Client: I have a 65-residue minibinder against a bacterial polymerase beta nucleotidyltransferase domain-containing protein.

The target sequence is: MNKKETIIKAVKKYFKEKSEYFGIEMAFLYGSWARGFPWHDSDVDIAVVFTKEHSSEDKLFEILTAISLDISKKIGLEVDVIPIYRDFRKPMLYYNAIVLGISVFLNNFDRYIDLKNEAIYQMEDFSIFGLSWQLEIARRNIEELNRL

The starting design is: MKKKYANFSKLELLFAFMFLLYFGGDGVVIKPENVDEASEIYEELEKKGIDKITNEDLREVAQFF

Computed backbone of the complex, before any changes:
Amino acid sequence: MNKKETIIKAVKKYFKEKSEYFGIEMAFLYGSWARGFPWHDSDVDIAVVFTKEHSSEDKLFEILTAISLDISKKIGLEVDVIPIYRDFRKPMLYYNAIVLGISVFLNNFDRYIDLKNEAIYQMEDFSIFGLSWQLEIARRNIEELNRL
Amino acid sequence: MKKKYANFSKLELLFAFMFLLYFGGDGVVIKPENVDEASEIYEELEKKGIDKITNEDLREVAQFF
């Protein structure tokens, strides 16, 4: 079993065991390990969808950190865990995780299909309409912070 | 201030900026501690022509995450 397959198997086993405890509906492996371009010690990038979105940033950070440390101990690599939110503020990142990534846990297949269709739609909408608006907002943020 | 981004390609600049926005911000607003780096990247991206960024460029950059 190659290293990628070992990582995927360990991550799938983890979420099978812990998804209910953490309230995880779906999880995806993305980034270099998902696309087959990892270095030996590349970070493992994981995206999770919670059954209910967390409103407390502190509690969310604790949960994400716990998941990352749990998996890191099992696979011996650094693990980064991010949440996927339904408002899709990071369409390029979410597209990479949901569409281009590997599903490592799915609680409900119909919900996964809906999410995947949303990710495709949001990426297409961003590519047509969103970039120029996003760059203008970023320019204004940078200008505002630099005025002093 | 380092000229870290002066030799980056259009796609590399775009990825670096979006990465900073997504991980050094909330996807909309860049955190204050990241504004100097964001400003540097944005200046170099402007030199490449922001109006010349295509939908294909964005789809390609999405694959880098």

How does it sit on the target?

Consultant: All structures and outcomes here are computed, not measured. Binder helices 1 and 3 gather M18, Y22, F23, L58, V61 and A62, joined by the terminal F65, around the target's hydrophobic M92 and L93. Binder F17 and L21, with V35, A38 and Y42 from helix 2, lie along the target's helical stretch from Q134 to L145. In a binder loop, D26 forms a salt bridge with target R89.

Each round makes substitutions in the binder and is compared with the parent sequence, meaning the best design so far.

Client: What does Q63→E do in round 1?

Consultant: It ranks far lower. Binder Q63 makes backbone hydrogen bonds with target R35 and N96, whereas the variant has no reliable placement on the target. Glutamate swaps a neutral amide for a negative charge at similar size, but backbone contacts alone don't explain why that matters.

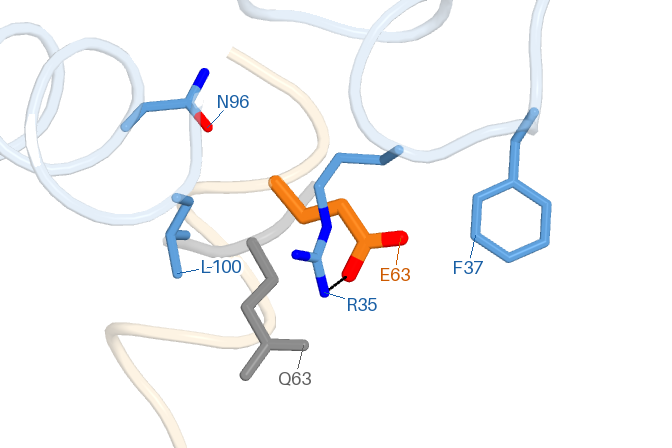
Q63→E is shown near target R35, F37, N96 and L100, with the old side chain gray, the new one orange and target residues blue. Only one of the repeated predictions is pictured each time, with dashes for its possible hydrogen bonds; only those that persist from model to model count as bonds in the text.

Client: And L58→I in round 2?

Consultant: That makes a much poorer predicted binder. L58 nestles against target M92, F126, S127 and L131, and with isoleucine the binding arrangement becomes uncertain. Isoleucine branches closer to the backbone, so shape may matter here as well as hydrophobicity.

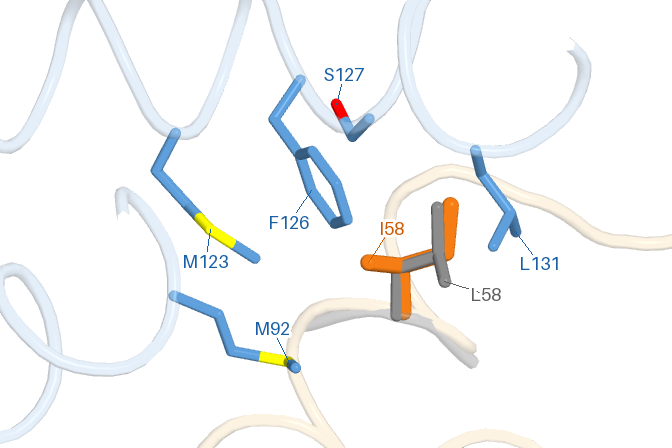
L58→I is shown among target M92, M123, F126, S127 and L131.

Client: Round 3 combines L21→M, Y22→L and Q63→T.

Consultant: The set underperforms badly in silico, giving no dependable complex. In the parent sequence, L21 touches target Q134, while Y22 lies against target K90, M92 and L93 and hydrogen-bonds to the M92 backbone. Leucine lacks tyrosine's ring and hydroxyl, a plausible cost that can't be separated from the other substitutions.

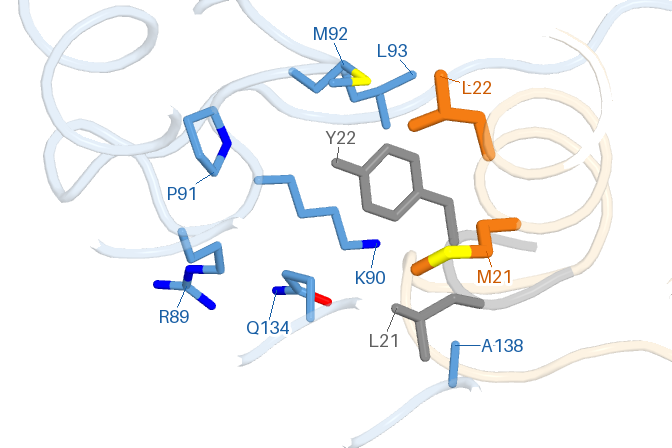
Y22→L and L21→M appear with target K90, M92, L93 and Q134.

Client: What about Y42→L in round 4?

Consultant: It ranks far higher and becomes the parent sequence. Tyrosine contacts target L135 and R139, and leucine keeps only R139. Elsewhere, however, binder M18 gains target F126, binder P32 meets target L145, and binder E46 forms a salt bridge with R139. The smaller side chain may let the binder settle more closely against the target.

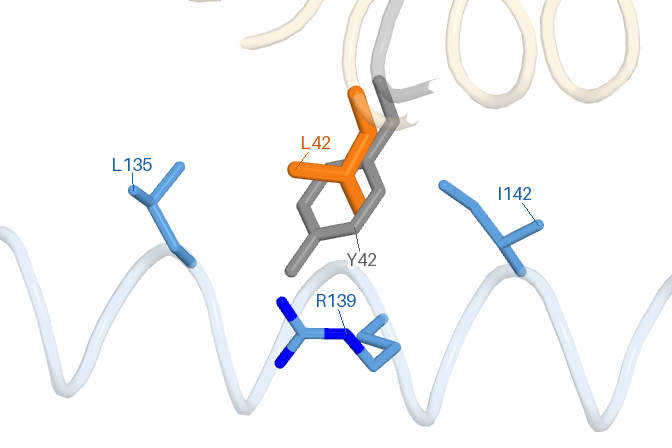
Y42→L is shown beside target L135, R139 and I142.

Client: Round 5 brings F23→M, G27→A and E46→N.

Consultant: Together they are predicted to destabilize the complex greatly, leaving no clear binding mode. Asparagine cannot keep E46's salt bridge to target R139, methionine removes the ring against target L93, and alanine may restrict a loop that skims target R89 and K90. Any of these could contribute.

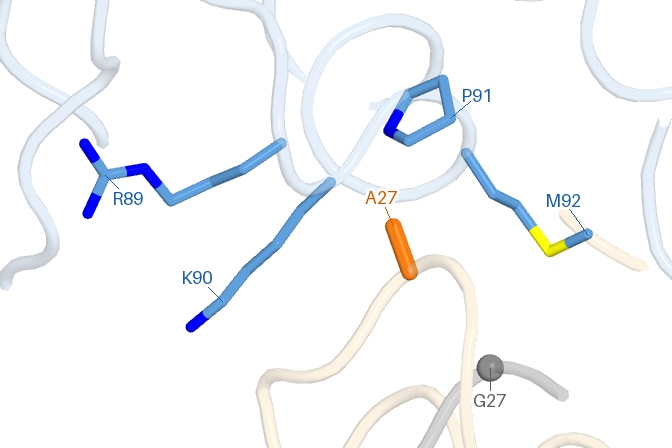
G27→A is shown near target R89, K90, P91 and M92.

Client: How does K10→R fare in round 6?

Consultant: It is a far poorer predicted binder. K10 has no lasting contact with the target and arginine keeps its charge, yet the variant can't be placed with confidence. The contacts don't explain this.

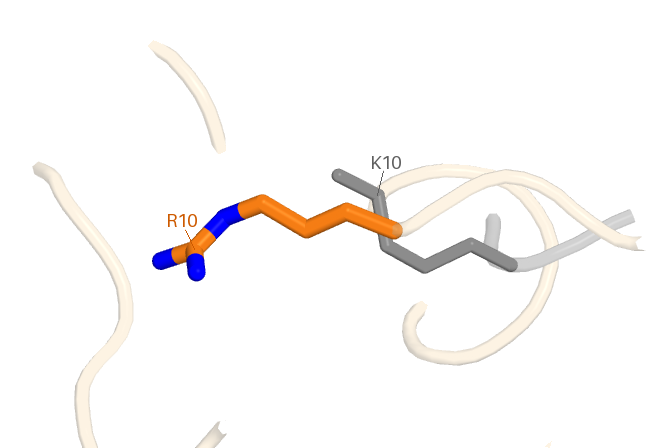
K10→R is shown with no target residue near enough to draw.

Client: And V28→G in round 7?

Consultant: This ranks much lower. V28 rests on target R89 and makes a backbone hydrogen bond with target Q134, which glycine only grazes. New contacts form around binder helix 3, but the losses include the salt bridge from binder D26 to R89 and binder Y22's contact with target P91. Glycine probably loosens the loop.

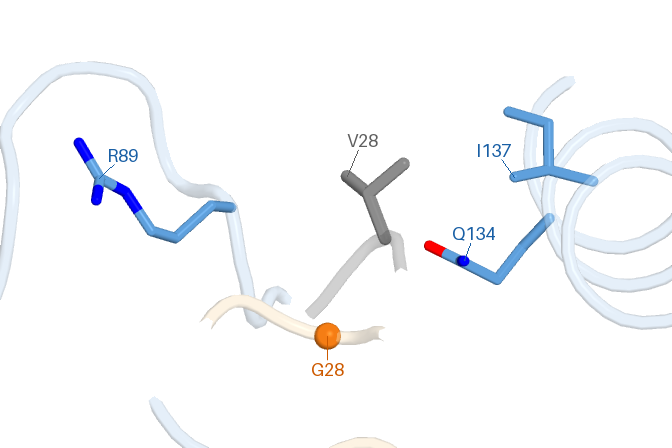
V28→G appears with target R89, Q134 and I137.

Client: Round 8 is M18→F.

Consultant: It underperforms by a wide margin in silico. M18 fits against target M92 and F126, and the variant has no trustworthy bound structure. In this parent sequence, a rigid ring may be harder to accommodate than flexible methionine.

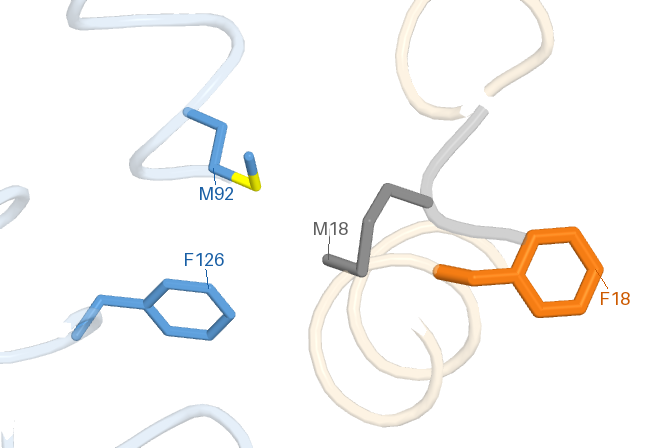
M18→F is laid onto the parent sequence's pose beside target M92 and F126.

Client: What does F64→R do in round 9?

Consultant: It is predicted to destabilize the complex severely. F64 only brushes target R35 and N96, so lost contacts hardly explain why the variant's position is unresolved. The ring might support the binder's own fold.

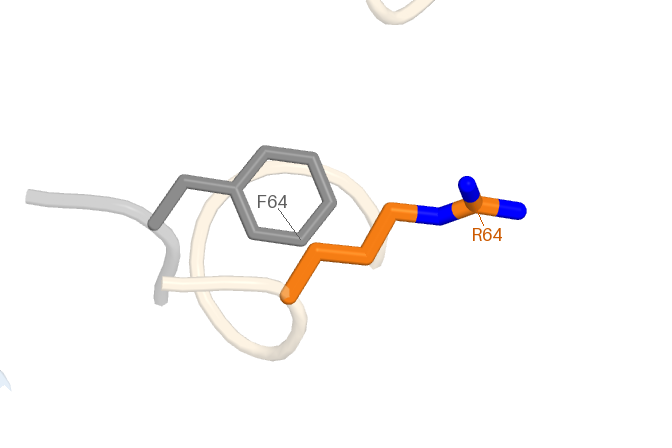
F64→R is overlaid on the parent sequence's pose, with no target residue close enough to show.

Client: And L21→H in round 10?

Consultant: The variant ranks far lower. L21 leans on target Q134, and with histidine no convincing complex emerges. Although glutamine has a polar tip, its methylene groups may suit an aliphatic neighbor better than a polar ring.

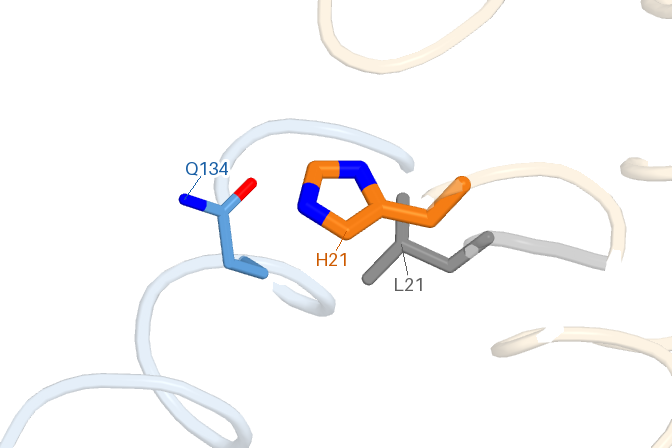
L21→H is shown next to target Q134.

Client: Round 11 has E46→R, K52→E and R59→K.

Consultant: The result is a much poorer predicted binder with no settled placement. Binder K52 has no persistent target contact, and binder R59 only skims target Y95, M123 and E124. Turning E46 positive opposite target R139 is the natural suspect, though this round doesn't isolate it.

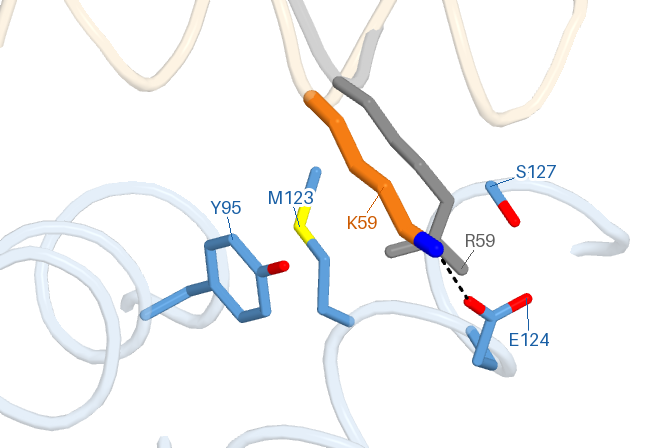
R59→K appears with target Y95, M123, E124 and S127.

Client: What about N55→Q in round 12?

Consultant: It outperforms the parent sequence in silico and is carried forward alongside L42. Both amides rest against target S127. Glutamine's extra methylene may give a more comfortable reach, but no new contact accounts for the gain.

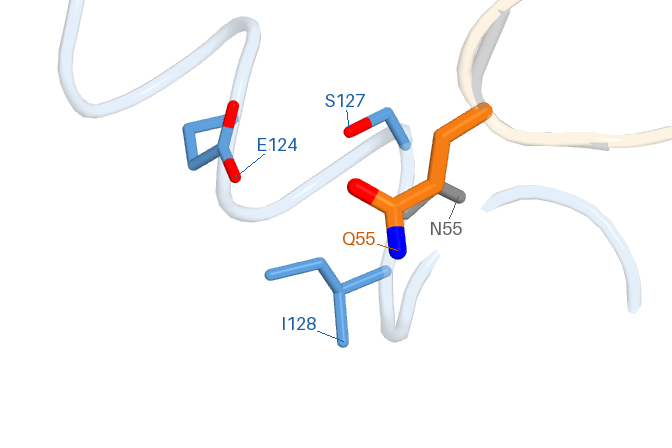
N55→Q is shown near target E124, S127 and I128.

Client: Round 13 repeats M18→F, now with Q55 present.

Consultant: Again it ranks far lower. Methionine's packing against target M92 and F126 gives way to an uncertain complex, so Q55 is apparently not enough to make the ring acceptable.

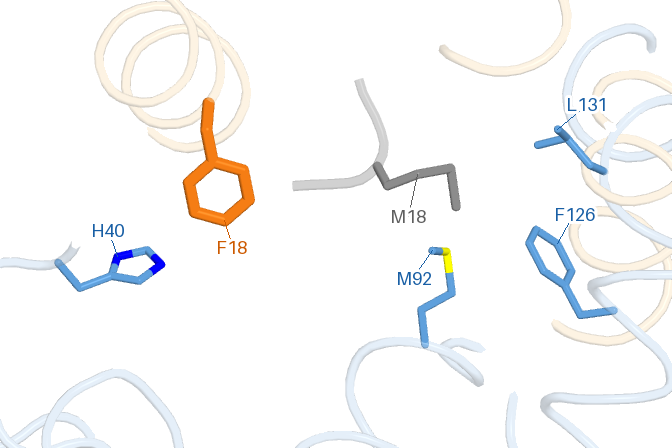
M18→F is superimposed on the parent sequence's pose with target H40, M92, F126 and L131.

Client: And Q63→N in round 14?

Consultant: It underperforms heavily in silico. Besides its backbone hydrogen bonds, Q63 now touches target L100, while the variant lacks a credible bound position. Given the glutamate result too, this site may need both glutamine's length and its neutral amide.

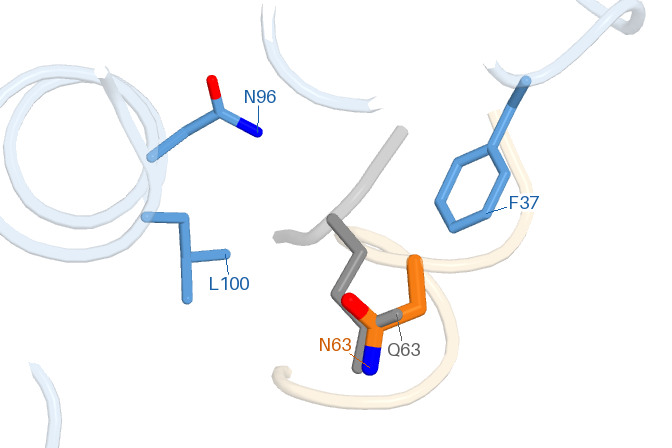
Q63→N is laid onto the parent sequence's pose near target F37, N96 and L100.

Client: Round 15 is V35→A.

Consultant: That is predicted to destabilize the complex markedly. V35 sits against target L145, and with alanine the binder's placement is unclear. Trimming the side chain may leave too little hydrophobic packing in this background.

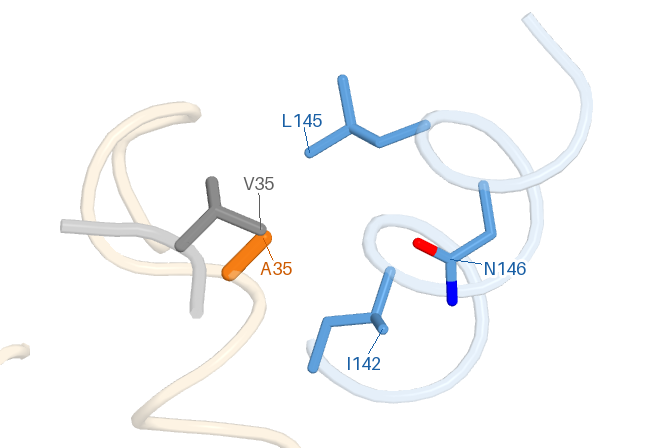
V35→A is shown with target I142, L145 and N146.

Client: Round 16 combines A6→E, M18→F and V35→A.

Consultant: This is a better predicted binder, and all three substitutions enter the parent sequence. F18 keeps target M92 and F126 and also reaches L131 and Q134. Binder A35 still touches target L145, and binder L58 regains target F126. Position 6 makes no sustained target contact before or after.

Both M18→F and V35→A rank far lower alone on the same parent sequence, so the effects aren't additive. Perhaps the smaller residue lets the helices adjust around the larger one, but E6 may also contribute.

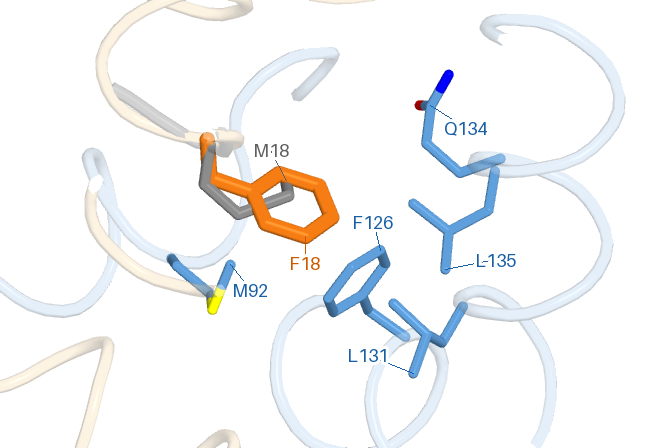
M18→F is shown among target M92, F126, L131, Q134 and L135.

Client: What do S9→P, D26→Y and V29→Y do in round 17?

Consultant: They rank much lower, with no well-defined complex. Tyrosine cannot reproduce D26's salt bridge to target R89. Binder S9 has no regular target contact and V29 only grazes target N141, but proline or added bulk could distort their loops, so the cause stays open.

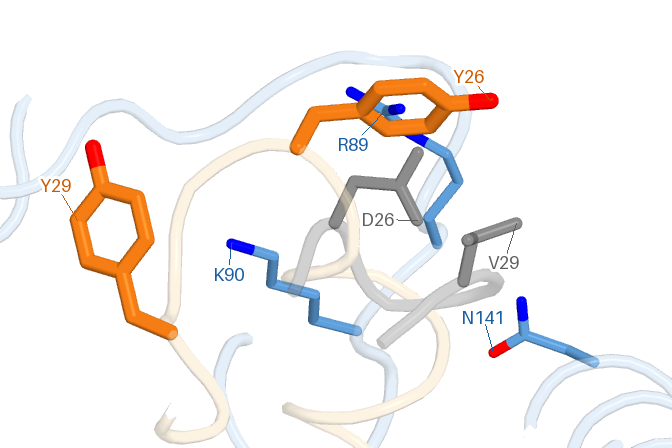
D26→Y and V29→Y are overlaid on the parent sequence's pose near target R89, K90 and N141.

Client: And V28→G, D36→E and Q55→N in round 18?

Consultant: The combination strongly underperforms in silico. In this parent sequence, Q55 hydrogen-bonds to target S127 and touches both S127 and I128; asparagine keeps only the S127 packing. G28 loses target R89, while either acid at binder position 36 just brushes target N146. Binder F17 gains target I142, but binder A62 loses target M123. The D26 salt bridge disappears as in round 7, suggesting again that V28 steadies the loop.

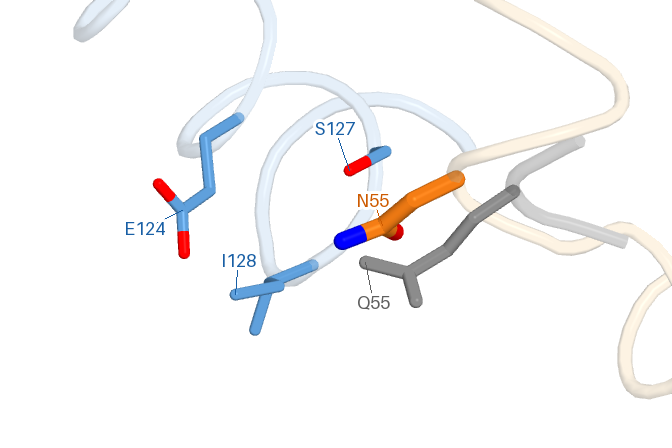
Q55→N appears beside target E124, S127 and I128.

Client: Which design comes out best overall?

Consultant: The one from round 16, carrying A6→E, M18→F, V35→A, Y42→L and N55→Q. It ranks far higher than the start, and its interface is predicted with confidence.

Its sequence is: MKKKYENFSKLELLFAFFFLLYFGGDGVVIKPENADEASEILEELEKKGIDKITQEDLREVAQFF

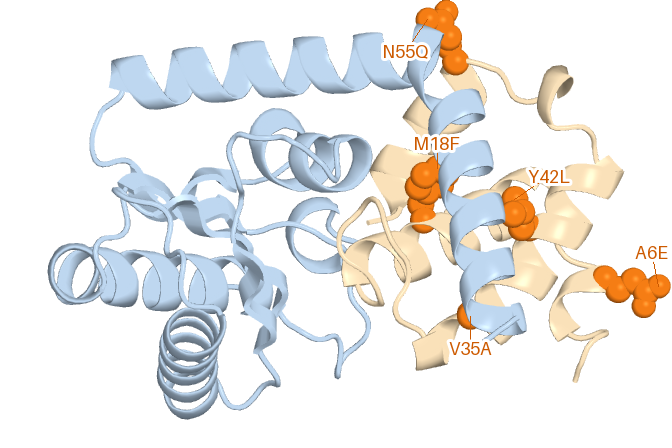
The whole final complex is shown with the target pale blue, the binder pale orange and side chains that differ from the start as orange spheres.

Client: So what does this target want from a binder?

Consultant: The predictions favor hydrophobic cover over target M92, L93, F126 and L131, supplied by binder F18, Y22, F23, L58, V61, A62 and F65. Along the target's Q134 to L145 stretch, they favor nonpolar binder residues at 17, 21, 32, 35 and 38, with leucine over tyrosine at 42. F18 and A35 are favored only as a set with E6.

Around that core, they favor complementary charges: binder D26 with target R89, E46 with target R139, and R59 with target E124. Valine at 28 appears to support the D26 pairing, and glutamine suits binder positions 55 and 63.

They disfavor glycine at 28, isoleucine at 58, histidine at 21, glutamate or asparagine at 63, and arginine at 10 or 64. Replacing Y22, D26 or E46 also looks risky, although that evidence comes only from combined substitutions.